The target is a CoA-binding domain-containing protein from Gammaproteobacteria.

Target sequence, possibly a single domain: MSTELIHDRYDLEEHKIVETLKKVKTIALIGASSKPERDSYKVMSFLINEGYQVFPINPLLSGTTIMEQKVYGCLGDVPSPIDMLDVFRQSKYLYDIVVEATQANITTIWTQLGVTEASAELLAIKSGITMIVNRCPAIEIPRLKLALNTD

Starting minibinder sequence: PSEALKIVKEEYEKFSEEEKKKAEKMPAGVYVLLKKVKNVEDLLKIFKIAIKQDKKEWASYVIYYAVKSNQ

Structure prediction before any mutation:
Amino acid sequence: MSTELIHDRYDLEEHKIVETLKKVKTIALIGASSKPERDSYKVMSFLINEGYQVFPINPLLSGTTIMEQKVYGCLGDVPSPIDMLDVFRQSKYLYDIVVEATQANITTIWTQLGVTEASAELLAIKSGITMIVNRCPAIEIPRLKLALNTD
Amino acid sequence: PSEALKIVKEEYEKFSEEEKKKAEKMPAGVYVLLKKVKNVEDLLKIFKIAIKQDKKEWASYVIYYAVKSNQ
């Protein structure tokens, strides 16, 4: 099978994902948890190991730490520029998270598997926010490296 | 609105018949959201952003609604 079939499957959405993951350095993780069995904890660990600066966000854990990172209660409390949100909250909260992102001048939102809401997606479009929906960096980063390595 | 509507109609015709049929069946929640958009100029603006962001399914919903609501 020719390598063109692999490249032909690397669509424009995947190019956007690659561009985003290469550009982003700071990530605010919405719905952070201190429990190691939770996906947000596992993905936080993965992102730190990949070299990203991660700011965990959880109003209920504000002032504590997760993986030696201070937990913030909201995006506005983070003292550094945030390049991207990584969202682990239920879909019903996503619209308000997009609103908070606009107020914090955050232009990229990544929503985890199962986190989708049409009004939030439309708001992101209207606000010029790049939204990567229903994806996990812990899946996409290994998959994209494999795709790049077979080129 | 006549310039925006002209552009909307031109962009709509670039979609395939399969894409147009899928957009006709957009989820009811999407239809309700697009119905709230004030005018065709705003719909065109949303469409252009959706294309730039590689949101082709959203772009098809927006352009379909813009054409059909302004006939």

All structures and binding effects here are computed rather than measured, and may be mistaken.

## Design 1: Ile46→Val

Ile46, in binder helix 4, rests against target Lys126. Shortening it to valine is predicted to impair binding, so the starting sequence remains the working design. The variant cannot be placed reliably on the target. Valine has one carbon fewer and may fall short of the nonpolar stem of Lys126.

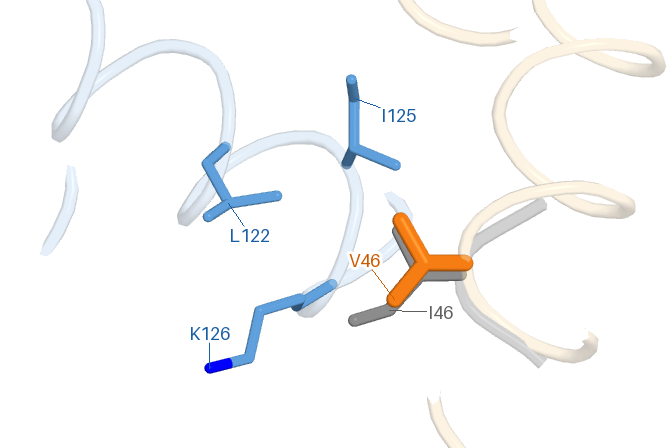
Ile46→Val beside target Leu122, Ile125 and Lys126, with the old side chain gray, the new one orange and target residues blue. Here and below, any dashes link polar atoms that lie close in one sampled model; the description keeps to bonds found in a majority of the models.

## Design 2: Ile46→Gln

The same isoleucine beside target Lys126 becomes glutamine. Predicted affinity is much lower, and the mutation is dropped. No dependable binding arrangement emerges, but a polar amide is plausibly a poor substitute for branched hydrocarbon here.

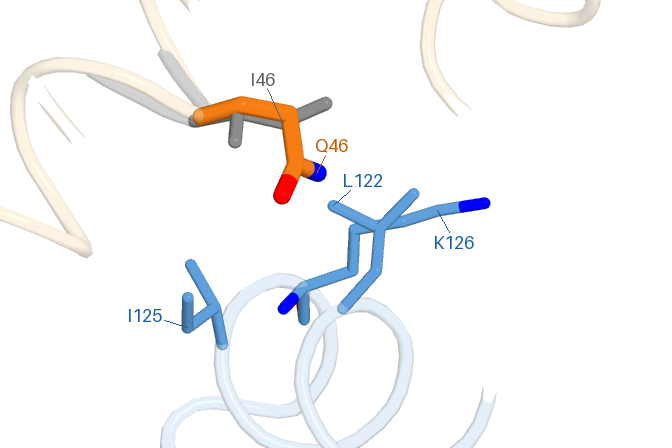
Ile46→Gln overlaid on the earlier pose, near target Leu122, Ile125 and Lys126.

## Design 3: Leu34→Gln and Ala50→Ser

Binder Leu34 in helix 3 grazes target Leu122, while Ala50 in helix 4 sits against target Ile125. The calculation strongly disfavors the paired mutations and leaves the binder's placement uncertain. Both put polar groups near hydrophobic target side chains, so either could be responsible.

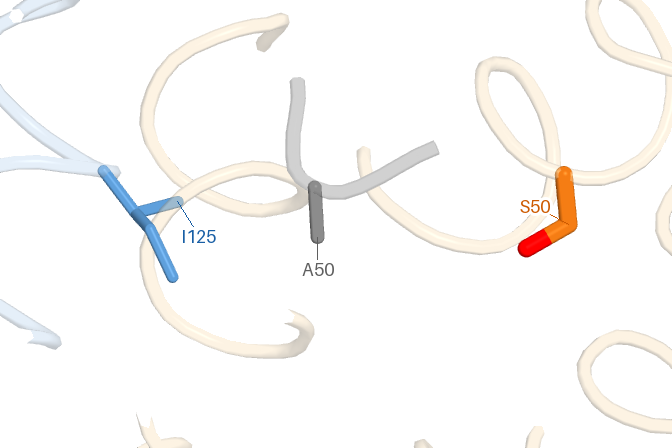
Ala50→Ser overlaid on the earlier pose, beside target Ile125.

## Design 4: Asp54→Gly

Asp54, in the binder loop between helices 4 and 5, makes only marginal contact with target Leu12. Glycine here is expected to enhance affinity greatly, and it enters the working design. The binder shifts, with Gly54 just brushing target Glu13. Glycine may ease the turn or remove a negative charge from an acidic neighborhood.

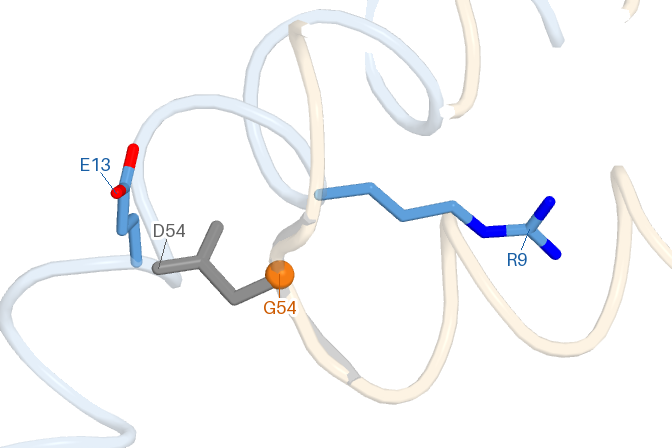
Asp54→Gly near target Arg9 and Glu13, with the old binder overlaid on the new pose.

## Design 5: Leu33→Trp and Ile49→Asn

Binder Leu33 in helix 3 lies against target Ala118 and Ser119, and Ile49 in helix 4 meets target Ile125. Together the mutations bring a large predicted loss, and neither is kept. The complex is poorly defined. Tryptophan may crowd its site, or asparagine may give up hydrophobic contact with Ile125.

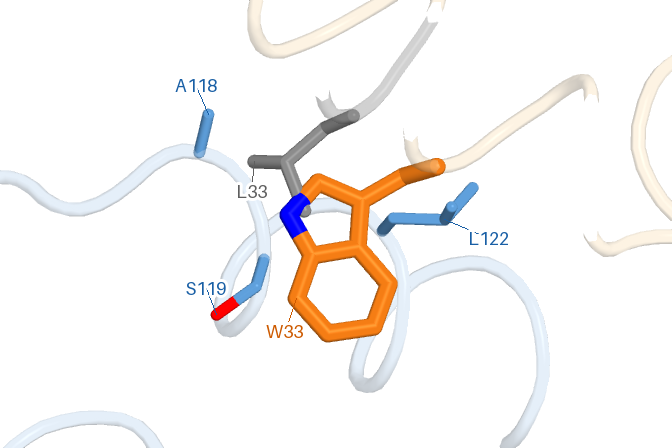
Leu33→Trp beside target Ala118, Ser119 and Leu122.

## Design 6: Lys56→Tyr and Ala59→Val

In binder helix 5, Lys56 leans on target Tyr10, whereas Ala59 has no consistent target partner. This design is predicted to impair binding severely and is set aside. Without a reliable model of the complex, the cause is unclear, although both mutations add bulk that might disturb packing.

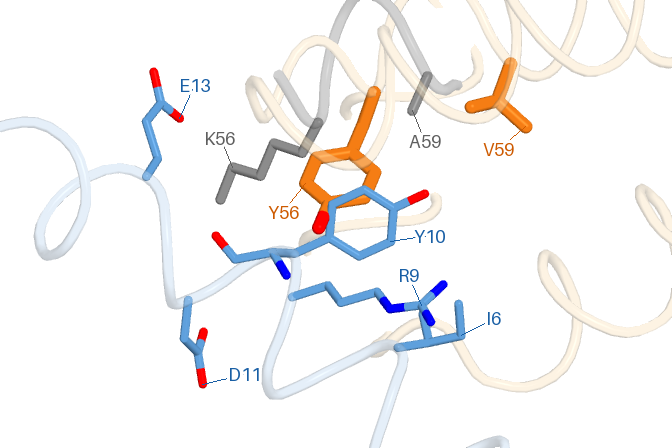
Lys56→Tyr and Ala59→Val overlaid on the earlier pose, near target Arg9, Tyr10 and Asp11.

## Design 7: Gln53→His

Gln53, in binder helix 4, hydrogen-bonds to the backbone of target Ile129. With histidine, predicted affinity is far lower, so glutamine stays. The variant has no well-defined placement; its rigid ring may fit less readily than the flexible glutamine.

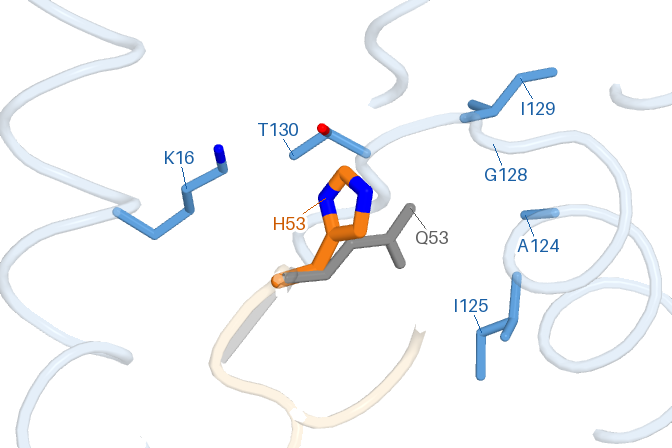
Gln53→His overlaid on the earlier pose, near target Ile125, Gly128 and Ile129.

## Design 8: Val32→Lys and Asp42→Glu

Neither Val32 in binder helix 3 nor Asp42 in helix 4 touches the target consistently. The pair yields a predicted gain, and both mutations join Gly54 in the working design. The new residues also lack lasting target contacts, so contacts do not explain the result. Lysine and glutamate suit helices better than valine and aspartate, and may steady the fold.

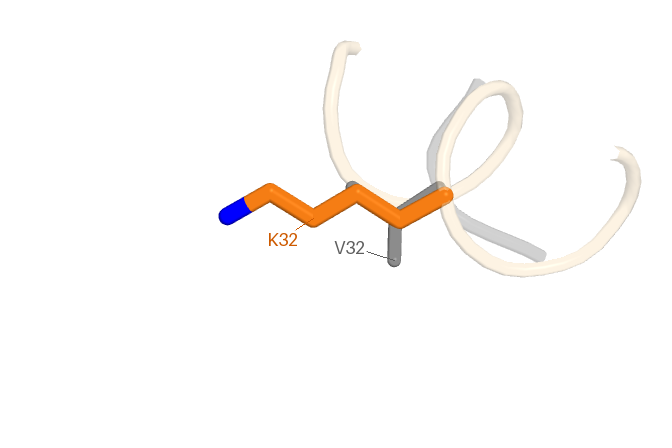
Val32→Lys, with no target residue close enough to draw.

## Design 9: Gln53→Asn

Asparagine shortens binder Gln53 while keeping the amide group that bonds to the target Ile129 backbone. The mutation is expected to reduce affinity sharply and is discarded. No trustworthy arrangement is found, though the shorter side chain may be unable to reach that backbone.

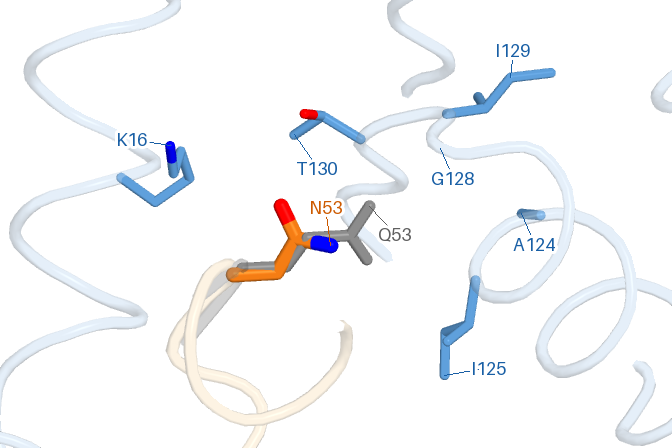
Gln53→Asn overlaid on the earlier pose, near target Gly128, Ile129 and Thr130.

## Design 10: Gln53→Leu

Leucine puts a nonpolar side chain where binder Gln53 bonds to target Ile129. The predicted loss is large, and the working design is unchanged. The binder's position becomes uncertain. In this sequence context, leucine apparently does not make up for the hydrogen bond it removes.

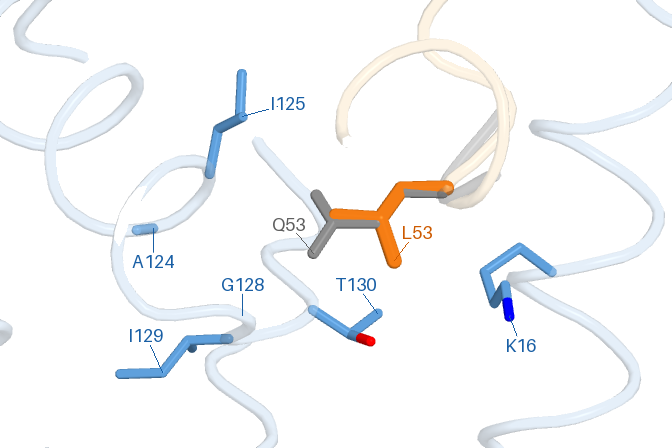
Gln53→Leu overlaid on the earlier pose, near target Ile125, Gly128 and Ile129.

## Design 11: Glu11→Asp and Ile46→Lys

Glu11 in binder helix 1 contacts target Met1, and binder Ile46 now lies against target Leu122 and Lys126. The combination is strongly disfavored by the calculation, which gives no reliable complex. Lys46 may be repelled by target Lys126, consistent with a need for isoleucine, but Asp11 could also contribute.

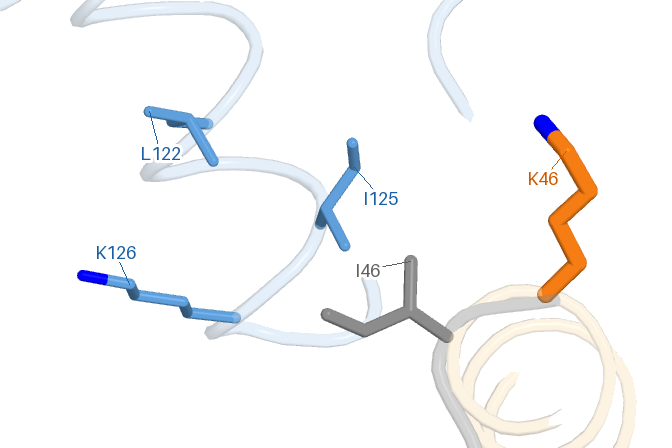
Ile46→Lys beside target Leu122, Ile125 and Lys126.

## Design 12: Leu33→Glu and Trp58→Leu

Binder Leu33 touches target Ala118 and Ser119. Trp58, in binder helix 5, covers target Ala118, Glu121, Leu122 and Ile125 and hydrogen-bonds to Glu121. Predicted affinity is essentially unchanged, and the pair is not adopted.

In a shifted pose, Glu33 contacts target Tyr95 and Leu122, hydrogen-bonds to Tyr95 and forms a salt bridge with Lys126. Leu58 reaches only target Glu121 and Leu122. Binder Val30 and Leu34 settle against target Ala118 and Leu122, respectively, Ile46 trades target Leu122 for Ile125, and Gln53 loses its backbone bond. These changes may roughly cancel.

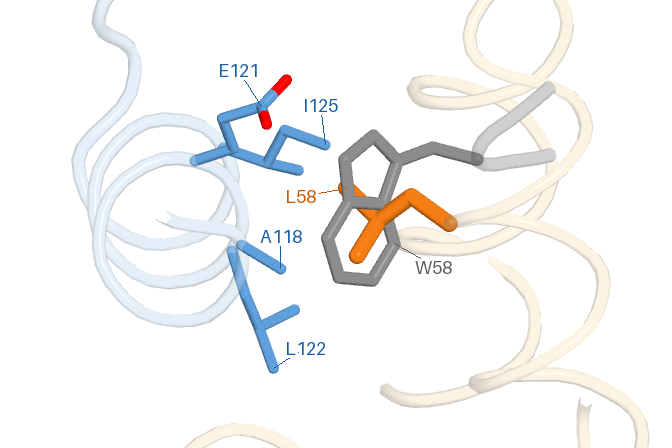
Trp58→Leu beside target Ala118, Glu121, Leu122 and Ile125.

## Design 13: Glu11→Phe and Glu19→Leu

Binder Glu11 touches target Met1, while Glu19 in helix 2 rests on target Tyr10 and hydrogen-bonds to it. The calculation shows little difference, so the working design stands. Neither new residue keeps a regular target contact, suggesting that the old contacts add little in this pose.

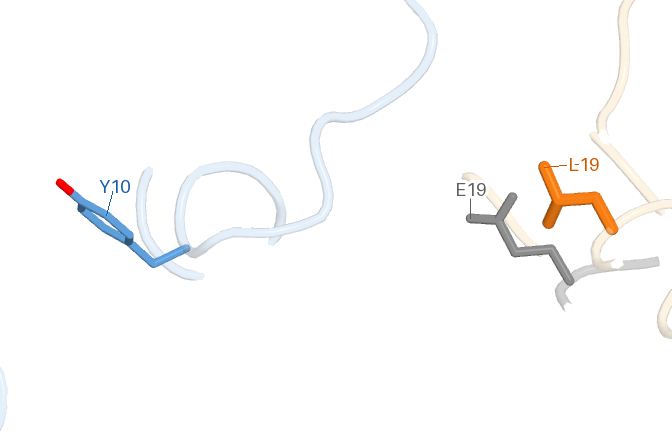
Glu19→Leu near target Tyr10.

## Design 14: Lys14→Trp and Gln53→Leu

Lys14 in binder helix 1 touches target Met1 and Ile6 and hydrogen-bonds to the Met1 backbone; binder Gln53 bonds to the target Ile129 backbone. The pair is predicted to improve binding greatly, and both mutations are carried forward.

Trp14 lies against target His7 and Tyr10, and Leu53 against target Ile125, Gly128 and Ile129. Binder Glu10 gains contact with target Leu5, while Glu11 meets target Ile6 and bonds to its backbone. Only Trp14 separates this design from design 10, so it makes the difference when Leu53 is present, perhaps by anchoring helix 1 against aromatic side chains. Whether leucine then outperforms glutamine is untested.

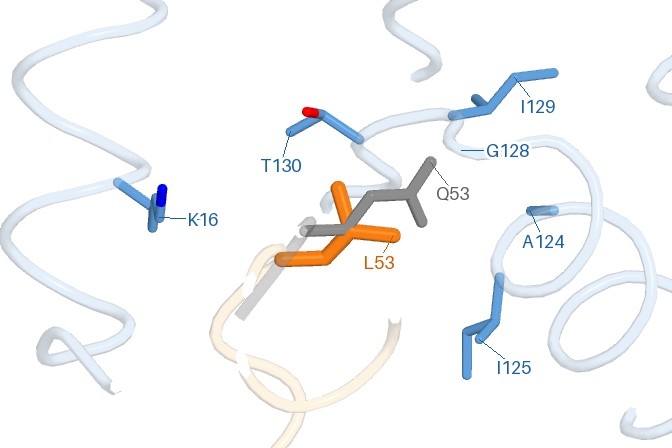
Gln53→Leu beside target Ile125, Gly128 and Ile129.

## Design 15: Ile46→Glu and Gly54→His

Binder Ile46 meets target Lys126, and Gly54 skims target Tyr10, Asp11, Glu13 and Lys16. A large predicted loss rules out the pair, and the binding geometry is unresolved. Although glutamate could pair with Lys126, it may sacrifice nonpolar packing, and histidine may strain or crowd the loop.

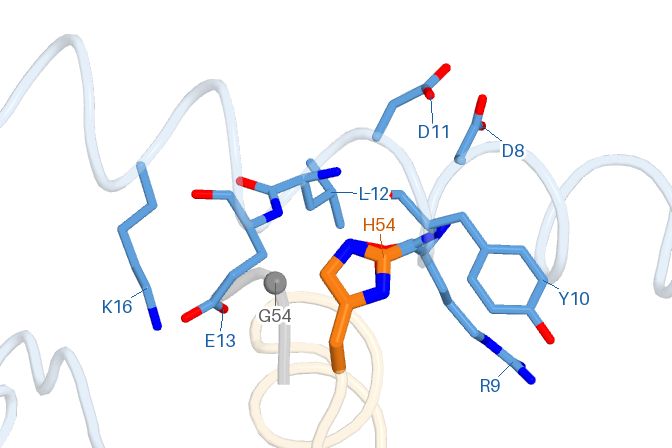
Gly54→His near target Tyr10, Asp11, Glu13 and Lys16.

## Design 16: Glu11→Phe

Binder Glu11 now touches target Ile6 and hydrogen-bonds to the Ile6 and His7 backbone and the His7 side chain. Phenylalanine is expected to reduce affinity greatly, so glutamate is retained.

The binder shifts, and Phe11 meets target Met1. Binder Glu10 loses target Leu5, while binder Phe47 and Lys48 lose target Ile6. The contrast with design 13 suggests that glutamate matters once it is positioned to form these hydrogen bonds.

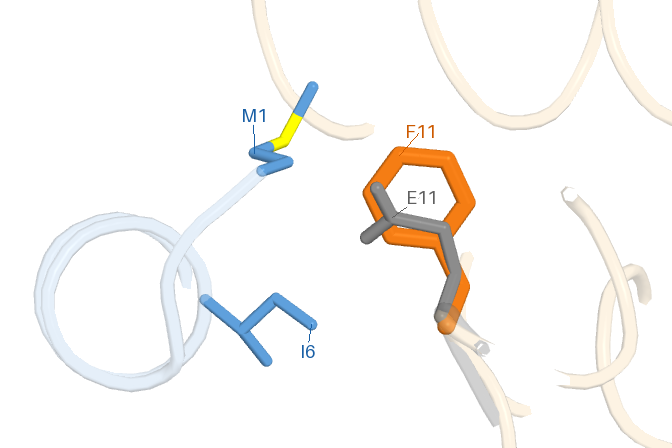
Glu11→Phe near target Met1 and Ile6, with the old binder overlaid on the new pose.

## Design 17: Trp14→Phe and Lys56→Gln

Binder Trp14 contacts target His7 and Tyr10, and binder Lys56 also touches Tyr10. Predicted affinity is lower, and neither mutation is kept. Phe14 has no persistent partner, Gln56 only grazes target Leu12, and binder Lys48 loses target Ile6. Reduced packing around Tyr10 is a likely cause, and either mutation could contribute.

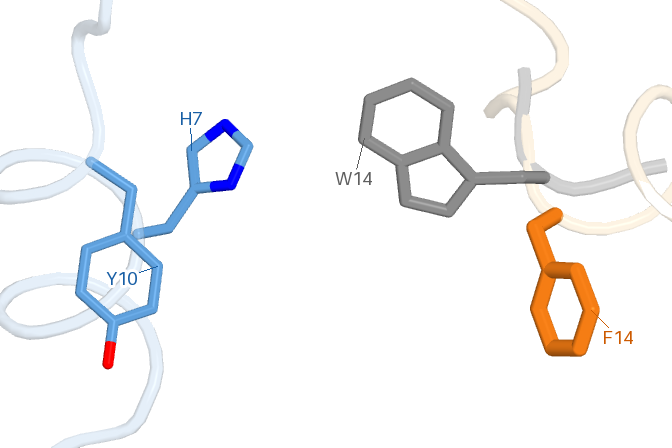
Trp14→Phe near target His7 and Tyr10.

## Design 18: Ile7→Val and Lys55→Leu

Ile7 in binder helix 1 lightly touches target Ile6. Lys55, in the binder loop, lies along target Ile125 and hydrogen-bonds to the target Met131 backbone. The calculation heavily disfavors this design. The binder takes a different pose, with Leu55 against target Asp39 and Val7 lacking regular contact. Loss of the lysine's hydrogen bond may release the loop, though its effect is not isolated.

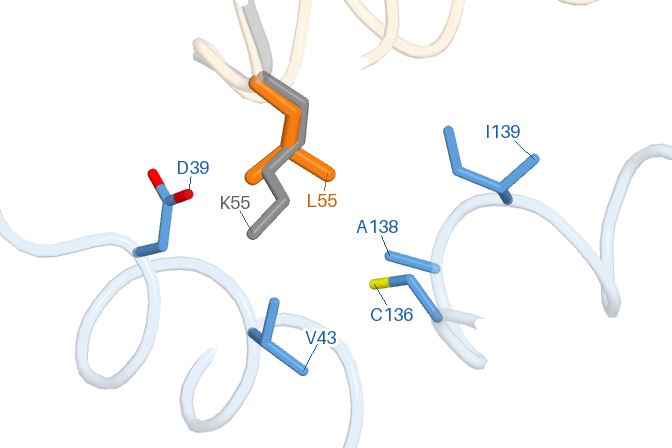
Lys55→Leu near target Asp39, Val43 and Ile139, with the old binder overlaid on the new pose.

## Design 19: Ile49→Met and Lys55→His

Binder Ile49 and Lys55 both touch target Ile125, and Lys55 bonds to the target Met131 backbone. The mutations are predicted to impair binding severely and are not adopted.

Both new residues still meet Ile125, but His55, though touching Met131, bonds to the target Ile129 backbone instead. The pose shifts, separating binder Glu10 and Glu11 from target Leu5 and Ile6. A changed fit at either mutated site may thus pull helix 1 out of place.

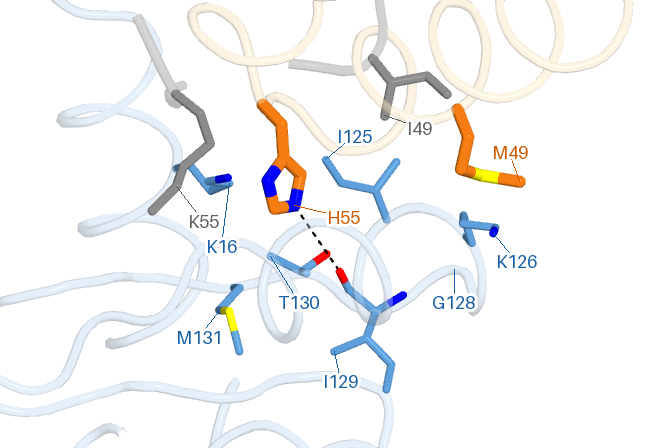
Lys55→His and Ile49→Met beside target Ile125, Ile129 and Met131.

## What the predictions favor

Design 14 is the best overall, with far higher predicted affinity than the start and a confidently modelled interface. It carries Lys14→Trp, Val32→Lys, Asp42→Glu, Gln53→Leu and Asp54→Gly.

Final sequence: PSEALKIVKEEYEWFSEEEKKKAEKMPAGVYKLLKKVKNVEELLKIFKIAIKLGKKEWASYVIYYAVKSNQ

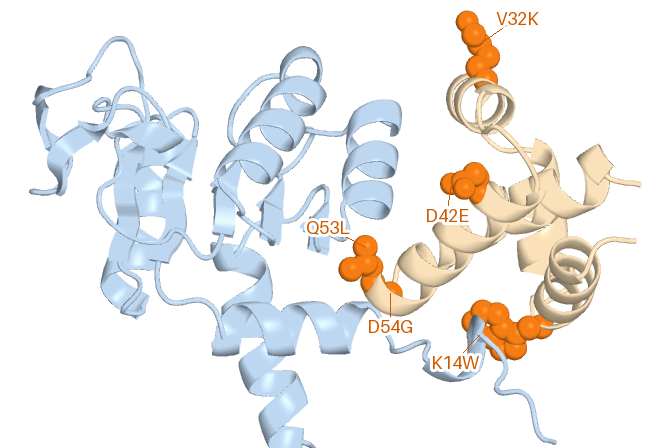
The final complex, with the target pale blue, the binder pale orange and side chains that differ from the start as orange spheres.

The predictions favor a binder that holds two target regions together. The target helix spanning Ala118 to Lys126 takes largely nonpolar cover from binder Leu33, Ile46, Ile49, Ala50, Leu53 and Trp58, with Lys55 reaching the nearby target Met131 backbone. Evidence is most direct for Ile46, since most of the others change only in pairs, and Glu33 with Leu58 is a comparable alternative.

At the target's N-terminal segment, the predictions favor a large aromatic residue at binder position 14 and a hydrogen-bonding glutamate at 11, supported by helix 4 around target Ile6 and by Lys56 on target Tyr10. They also favor glycine at loop position 54, and Lys32 with Glu42 away from the interface.

The calculation argues against smaller or polar residues at binder position 46, histidine or asparagine at 53, and Leu53 without Trp14. It also disfavors both designs that replace Lys55, and phenylalanine at 11 once Glu11 bonds to the target backbone.